# Mutations in a nanobody designed against Unionidae L-dopachrome isomerase

The nanobody covered a mostly helical surface of L-dopachrome isomerase from Unionidae. Hydrophobic side chains from two helical segments lay among polar and charged ones, with loop residues alongside.

Target sequence: MTLTHVTVVLRTNVPPESIQKEFLSKMTTFISNLFGAETGNVVVELHTNIQMMRAGSTSPMINMNVHHNSDKVGTAKVELAGSIAQFLSREISMPFDRTQVLFFDTRKCS

Starting nanobody: DVQLQESGGGLVQAGGSLRLSCAASGSVYDFIIMGWWRQAPGKEREFVARIADMKSPLLADSVKGRFTISIDSAENTLALQMNRLKPEDTAVYYCFATPRDVYWGQGTQVTVSS

Residues were numbered sequentially along each chain, without an antibody numbering scheme. All structures were modelled, and every statement about binding came from a computed assessment of the interface, with nothing measured. A script chose the mutations, all in the nanobody, and each candidate was compared with the parent sequence, meaning the best design up to that point.

## Arginine 50 to isoleucine

Judged against the parent sequence, arginine 50 to isoleucine conferred greatly diminished predicted binding. In CDR2, Arg50 had rested against target Leu34 and hydrogen-bonded to its backbone. Isoleucine could not supply that bond, a plausible cause, although the candidate gave no reliable complex to inspect.

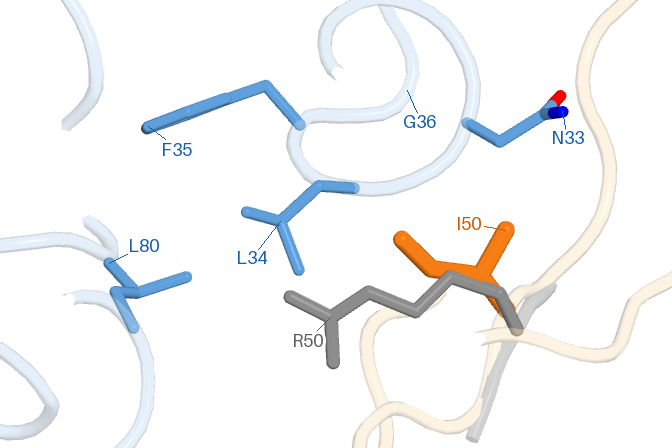
Arginine 50 to isoleucine, overlaid on the parent pose near target Asn33, Leu34 and Phe35, with the old side chain gray, the new one orange and target residues blue. These views use one predicted model apiece and draw its polar contacts as dashes; the text follows the consensus of the predictions, so the two can differ.

## Aspartate 30 to proline and phenylalanine 96 to isoleucine

According to the prediction, the candidate with aspartate 30 to proline and phenylalanine 96 to isoleucine bound far worse than its parent. Asp30 in CDR1 had made a backbone hydrogen bond to target Arg90, and Phe96 in CDR3 had lain against target Asn33. No dependable pose emerged, and either a constrained backbone or the missing ring could have been responsible.

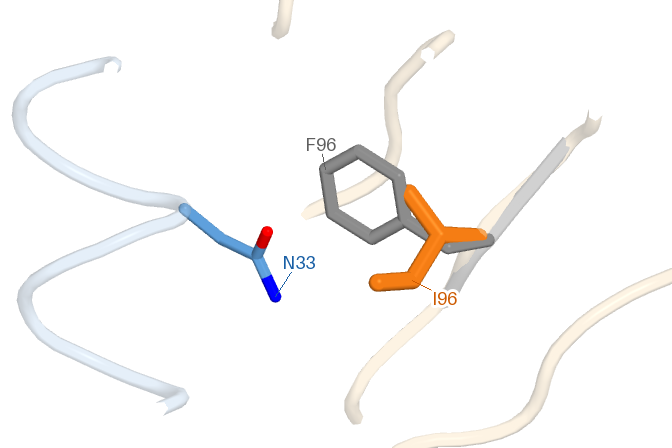
Phenylalanine 96 to isoleucine, overlaid on the parent pose beside target Asn33.

## Alanine 52 to methionine

Introducing alanine 52 to methionine improved predicted binding. Ala52 in CDR2 had only grazed target Leu34 and Ser83, whereas methionine settled against both and reached Glu79 and Leu80. Its long, flexible side chain probably filled vacant space between the helices. Nanobody Arg100 also gained a salt bridge to target Glu91, while Ser56 eased away from target Glu79. Met52 was carried forward.

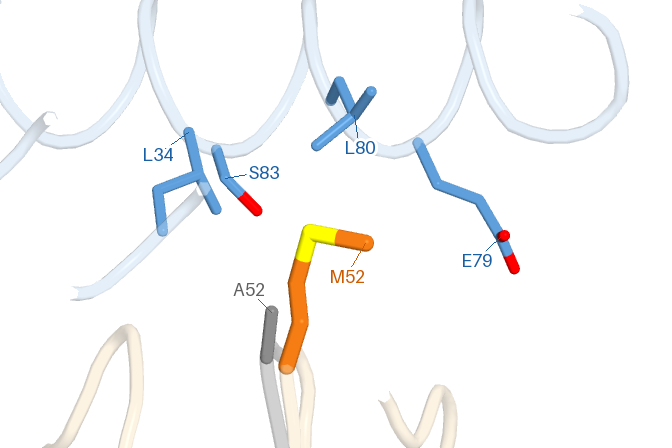
Alanine 52 to methionine among target Leu34, Glu79, Leu80 and Ser83.

## Arginine 50 to proline

Arginine 50 to proline was predicted to destabilize the complex severely, and no credible pose was found. Proline could not reproduce the arginine's hydrogen bond to the backbone of target Leu34, and it may also have distorted the nanobody's own backbone.

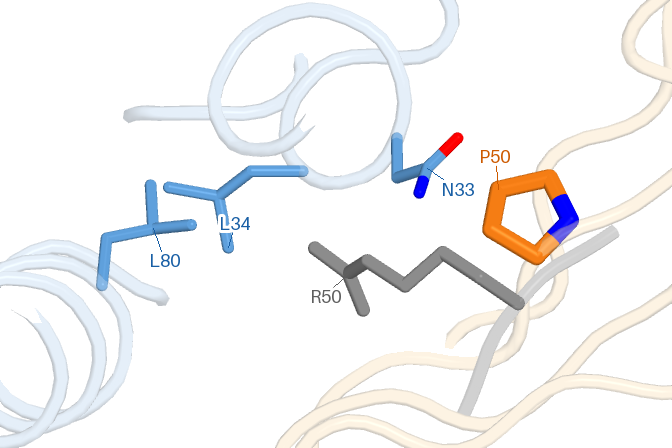
Arginine 50 to proline near target Asn33, Leu34 and Leu80.

## Serine 56 to threonine and phenylalanine 96 to leucine

Given serine 56 to threonine and phenylalanine 96 to leucine, the candidate was expected to fall far short of its parent in binding. Its placement was uncertain. Ser56 in CDR2 had scarcely reached target Glu79, so removing the Phe96 ring from target Asn33 seemed the likelier cause, though neither mutation was tested alone.

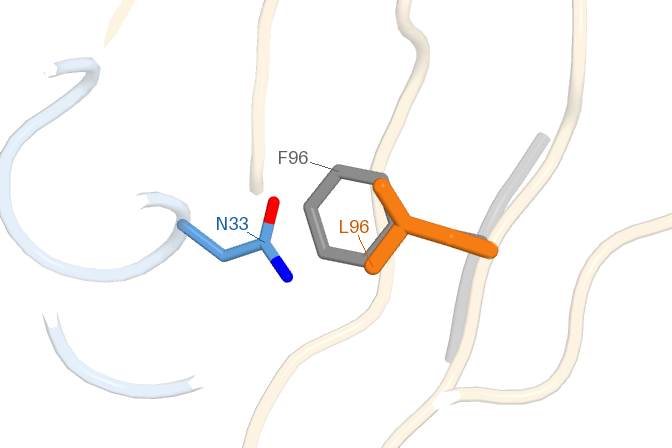
Phenylalanine 96 to leucine beside target Asn33.

## Aspartate 53 to asparagine and serine 56 to tyrosine

With aspartate 53 to asparagine and serine 56 to tyrosine, the modelled nanobody seemed to bind more strongly than its parent. Asp53 had merely brushed target Gln86, but Asn53 hydrogen-bonded to target Ser83. Tyr56 lay against target Glu79, which serine had hardly reached. A neutral amide and a larger ring may both have suited this partly acidic helix. Both CDR2 mutations were kept, their contributions unresolved.

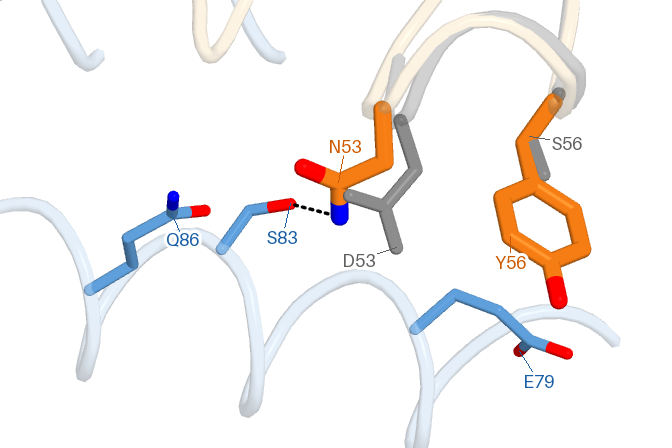
Aspartate 53 to asparagine and serine 56 to tyrosine near target Glu79, Ser83 and Gln86.

## Aspartate 30 to serine and tyrosine 56 to aspartate

Relative to the parent sequence, aspartate 30 to serine with tyrosine 56 to aspartate sharply reduced predicted binding. Ser30 preserved the backbone bond to target Arg90. Asp56 formed a salt bridge with target Lys72 but put a negative charge beside target Glu79, where the ring had been. Nanobody Pro57 gained a backbone bond to that lysine and Lys64 no longer lay near it, but Asp61 lost its salt bridge there. Repulsion and lost packing plausibly outweighed the gains.

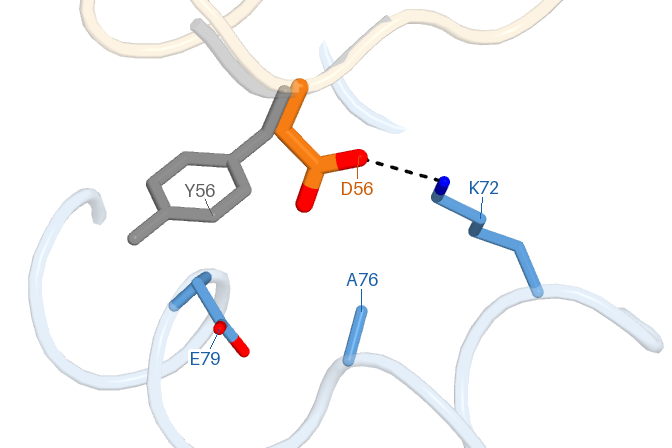
Tyrosine 56 to aspartate near target Lys72, Ala76 and Glu79.

## Arginine 50 to tyrosine and tyrosine 56 to asparagine

The candidate with arginine 50 to tyrosine and tyrosine 56 to asparagine was predicted to bind much worse than its parent and could not be placed reliably. It gave up both the arginine that bonded to target Leu34 and the ring that covered target Glu79. The earlier single mutations at position 50 suggested that the first loss could have sufficed.

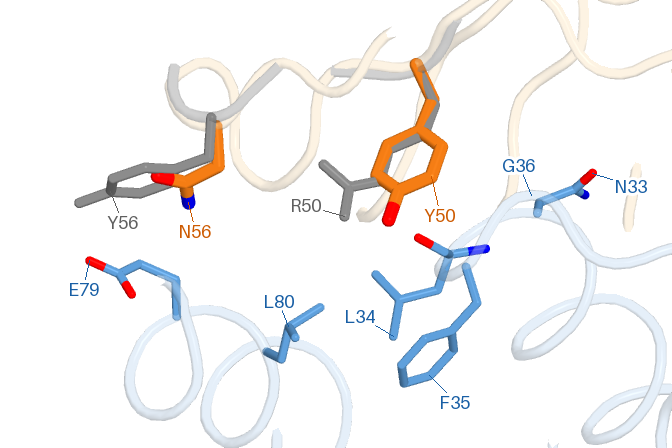
Arginine 50 to tyrosine and tyrosine 56 to asparagine, overlaid on the parent pose near target Leu34 and Glu79.

## Isoleucine 32 to glutamine and asparagine 53 to aspartate

Introducing isoleucine 32 to glutamine and asparagine 53 to aspartate brought a steep decline in predicted binding, with no trustworthy pose. Ile32 in CDR1 had nestled among target Phe30, Ser83, Gln86, Phe87 and Arg90, a partly aromatic site probably ill suited to an amide. Reverting position 53 removed the asparagine bonded to target Ser83, but earlier designs had docked with aspartate there, making Gln32 the stronger suspect.

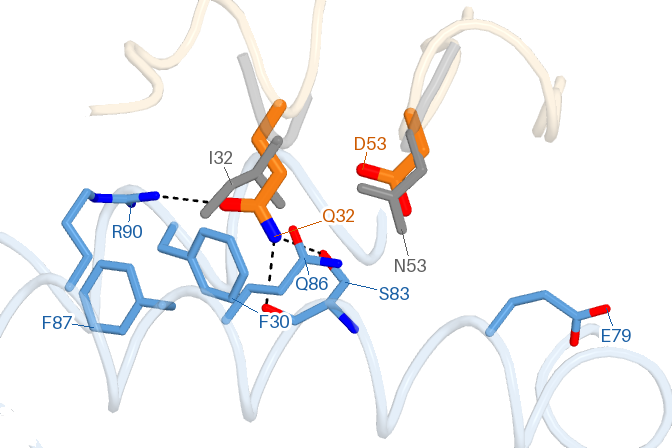
Isoleucine 32 to glutamine and asparagine 53 to aspartate near target Phe30, Ser83 and Phe87.

## Phenylalanine 96 to tryptophan and aspartate 101 to valine

Phenylalanine 96 to tryptophan with aspartate 101 to valine greatly destabilized the predicted complex, leaving its geometry uncertain. Tryptophan may have been too bulky beside target Asn33. Valine removed the CDR3 aspartate's unfavorable approach to target Glu91, but also its salt bridge to target Lys26. The effects could not be separated.

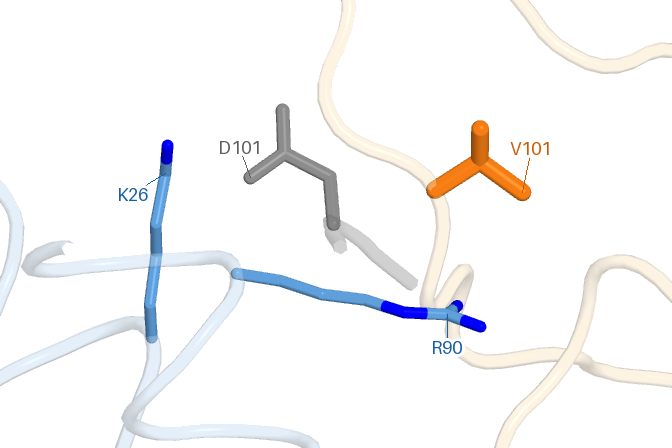
Aspartate 101 to valine, overlaid on the parent pose near target Lys26 and Arg90.

## Isoleucine 33 to leucine and arginine 100 to histidine

Given isoleucine 33 to leucine and arginine 100 to histidine, the candidate was expected to surpass its parent in binding. Leu33 in CDR1 kept the contacts with target Phe30, Asn33 and Leu34. His100 in CDR3 stayed against target Arg90, lost the bond to its backbone, and replaced the salt bridge to target Glu91 with a hydrogen bond. Nanobody Asp101 no longer lay close to that glutamate. Reduced charge repulsion or a better leucine fit may have helped, and both mutations were retained.

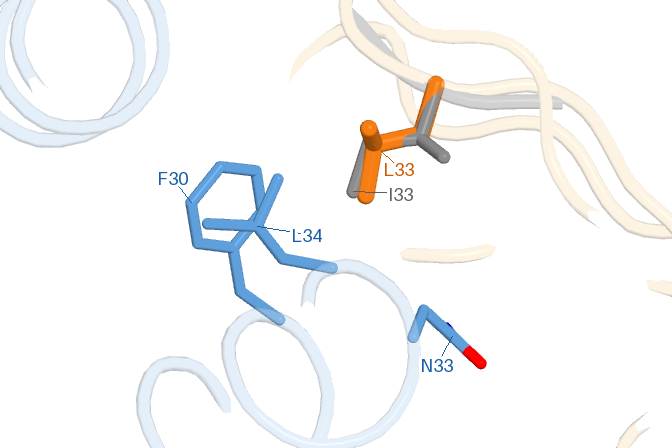
Isoleucine 33 to leucine against target Phe30, Asn33 and Leu34.

## Arginine 50 to tyrosine and leucine 58 to methionine

With arginine 50 to tyrosine and leucine 58 to methionine, the modelled nanobody appeared to bind far less strongly than its parent and had no well-defined pose. Leu58 in CDR2 had contacted target Phe35 and Lys72. Methionine's effect was unclear because the arginine bonded to target Leu34 was again missing.

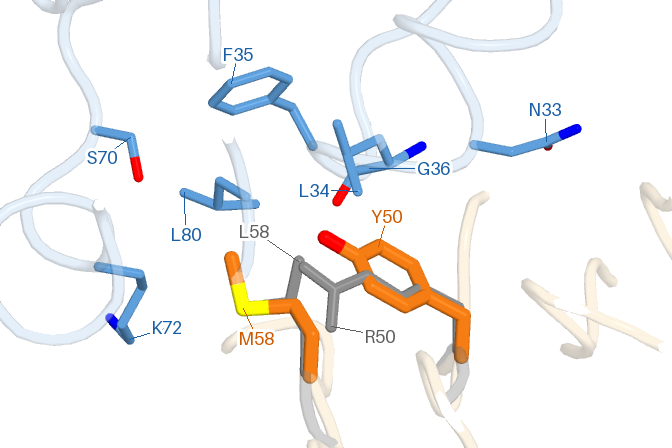
Arginine 50 to tyrosine and leucine 58 to methionine, overlaid on the parent pose near target Leu34, Phe35 and Lys72.

## Aspartate 30 to asparagine and arginine 50 to isoleucine

Judged against the parent sequence, aspartate 30 to asparagine with arginine 50 to isoleucine conferred much weaker predicted binding. Asn30 kept the backbone bond to target Arg90, while Ile50 touched target Leu34 without hydrogen-bonding to it. Nanobody Trp37, Phe47 and Leu58 found new contacts, but those from Leu58, Asp61 and Asp101 to target Phe35, Lys72 and Lys26, respectively, disappeared. This rearrangement suggested that Arg50 had helped hold the interface in register.

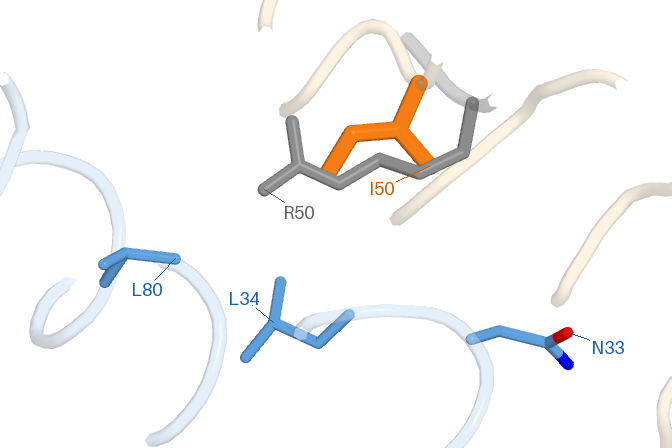
Arginine 50 to isoleucine near target Asn33, Leu34 and Leu80.

## Leucine 33 to methionine

According to the prediction, the leucine 33 to methionine candidate bound about as well as its parent. Methionine met the same target residues, Phe30, Asn33 and Leu34, suggesting that the site accepted different aliphatic shapes of similar volume. Leu33 stayed in the parent sequence.

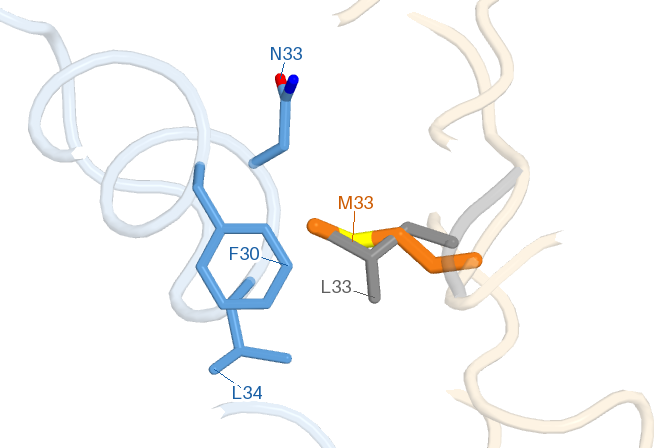
Leucine 33 to methionine against target Phe30, Asn33 and Leu34.

## Isoleucine 32 to lysine and phenylalanine 96 to tyrosine

Introducing isoleucine 32 to lysine and phenylalanine 96 to tyrosine caused a large drop in predicted binding. Tyr96 stayed against target Asn33 and added a hydrogen bond to its backbone. Lys32, however, left the isoleucine's site and only skimmed target Gln86, perhaps because its charge was unwelcome near target Phe87 and Arg90. Nanobody Asp30 and Asn53 also lost their hydrogen bonds, and Arg50 its packing against target Leu34.

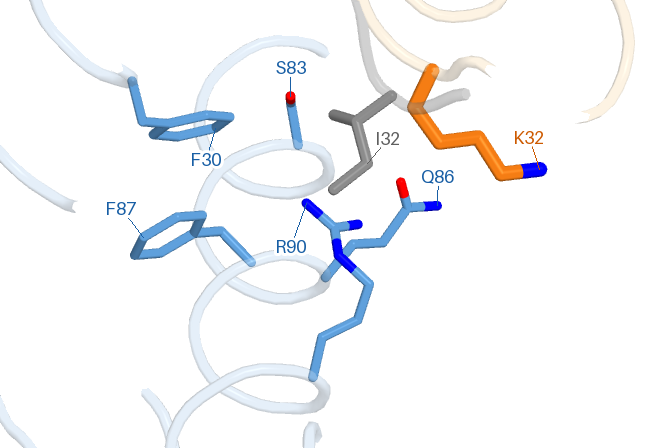
Isoleucine 32 to lysine near target Phe30, Gln86, Phe87 and Arg90.

## Methionine 52 to phenylalanine and aspartate 101 to tyrosine

Methionine 52 to phenylalanine with aspartate 101 to tyrosine was predicted to destabilize the complex markedly. Tyr101 still touched target Lys26. Phe52 retained target Glu79 and Ser83 but missed Leu80, as if the rigid ring could not follow methionine inward. The Asp30 and Asn53 hydrogen bonds vanished, along with the contact between Ile32 and target Phe87. Neither mutation was isolated.

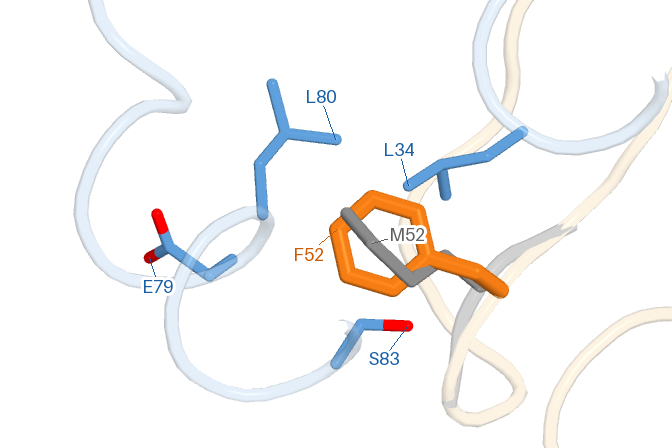
Methionine 52 to phenylalanine among target Leu34, Glu79, Leu80 and Ser83.

## Leucine 33 to valine and leucine 58 to isoleucine

Given leucine 33 to valine and leucine 58 to isoleucine, the candidate was expected to bind far more weakly than its parent. The shorter Val33 made only glancing contact with target Phe30, Asn33 and Leu34, while Ile58 kept target Lys72 but lost Phe35. Nanobody Pro99 lost a backbone bond to target Arg90, and Asp101 parted from target Lys26. Both mutations apparently loosened the packing despite remaining hydrophobic.

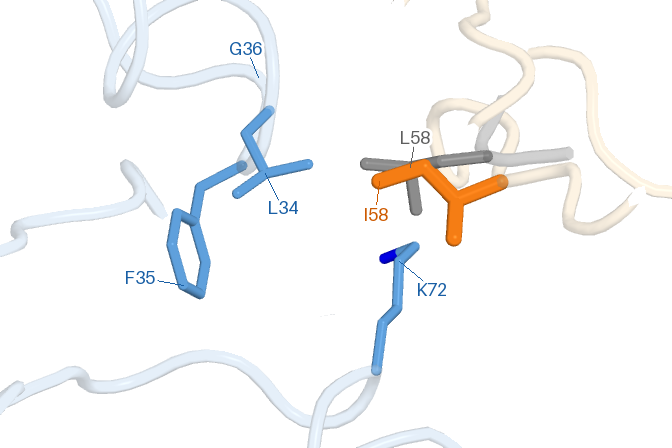
Leucine 58 to isoleucine near target Leu34, Phe35, Gly36 and Lys72.

## Leucine 33 to asparagine and aspartate 101 to tryptophan

With leucine 33 to asparagine and aspartate 101 to tryptophan, the modelled nanobody seemed to bind much less strongly than its parent, and its position was unresolved. A polar amide was probably a poor partner for target Phe30 and Leu34, although the bulky tryptophan near target Lys26 could also have contributed.

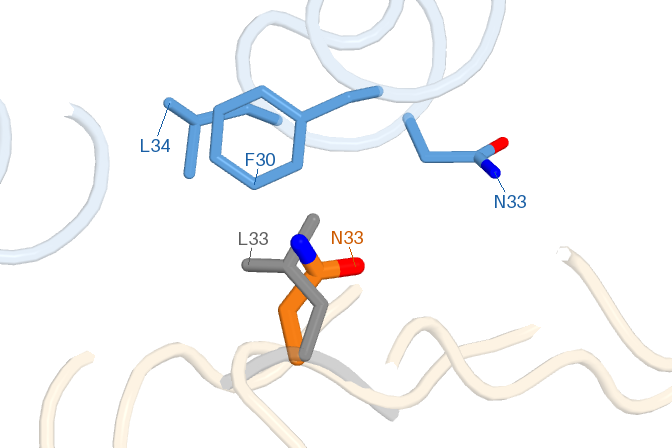
Leucine 33 to asparagine near target Phe30, Asn33 and Leu34.

## Aspartate 30 to threonine and leucine 33 to tyrosine

Compared with the parent sequence, aspartate 30 to threonine with leucine 33 to tyrosine greatly diminished predicted binding and yielded no reliable pose. The backbone bond from position 30 to target Arg90 had survived other small polar replacements, so crowding of target Phe30 and Leu34 by tyrosine was the likelier, though unproven, explanation.

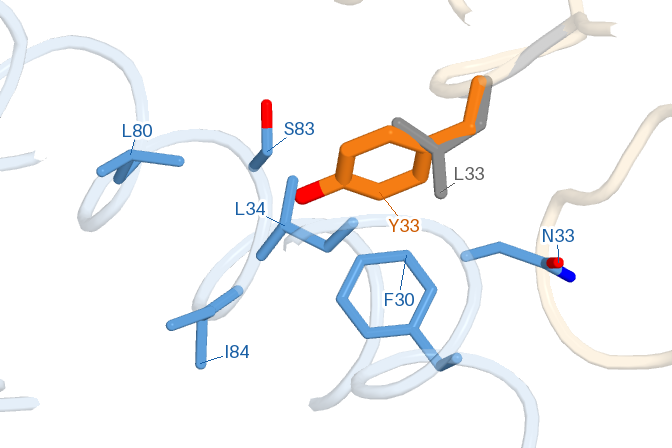
Leucine 33 to tyrosine, overlaid on the parent pose near target Phe30, Asn33, Leu34 and Leu80.

## The resulting design and what the predictions favored

The best design carried Leu33, Met52, Asn53, Tyr56 and His100. It had a confidently modelled interface and was predicted to bind far better than the starting nanobody.

Final nanobody: DVQLQESGGGLVQAGGSLRLSCAASGSVYDFILMGWWRQAPGKEREFVARIMNMKYPLLADSVKGRFTISIDSAENTLALQMNRLKPEDTAVYYCFATPHDVYWGQGTQVTVSS

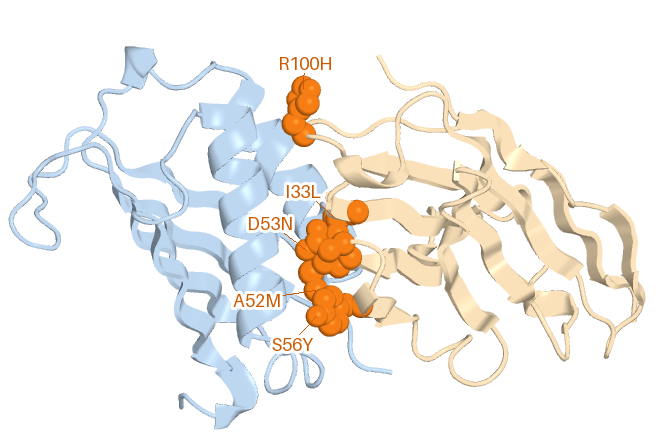
The whole final complex, with the target pale blue, the nanobody pale orange and the side chains that differ from the start as orange spheres.

The predictions favored closely fitted aliphatic side chains over target Phe30, Leu34, Leu80 and Phe87. In the nanobody, this meant isoleucine at 32, leucine or methionine at 33, and flexible methionine at 52. Leu58 against target Phe35 and Phe96 against target Asn33 completed the packing, although neither was mutated alone.

Among polar contacts, the clearest preference was for Arg50, which bonded to the backbone of target Leu34; every candidate lacking it fared far worse. Asn53 at target Ser83, Tyr56 at target Glu79, and His100 at target Arg90 and Glu91 were favored as parts of paired mutations. The unmutated framework contributed Trp37 at target Asn33 and Glu38, Phe47 at target Gly36, and Asp61 at target Lys72.

The predictions argued against polar or charged side chains at nanobody position 32, small, polar or aromatic ones at 33, a rigid ring at 52, and an acid facing target Glu79. These cautions came from paired mutations and remained inferences. In those candidates, a new hydrogen bond or salt bridge did not compensate when the surrounding packing was lost.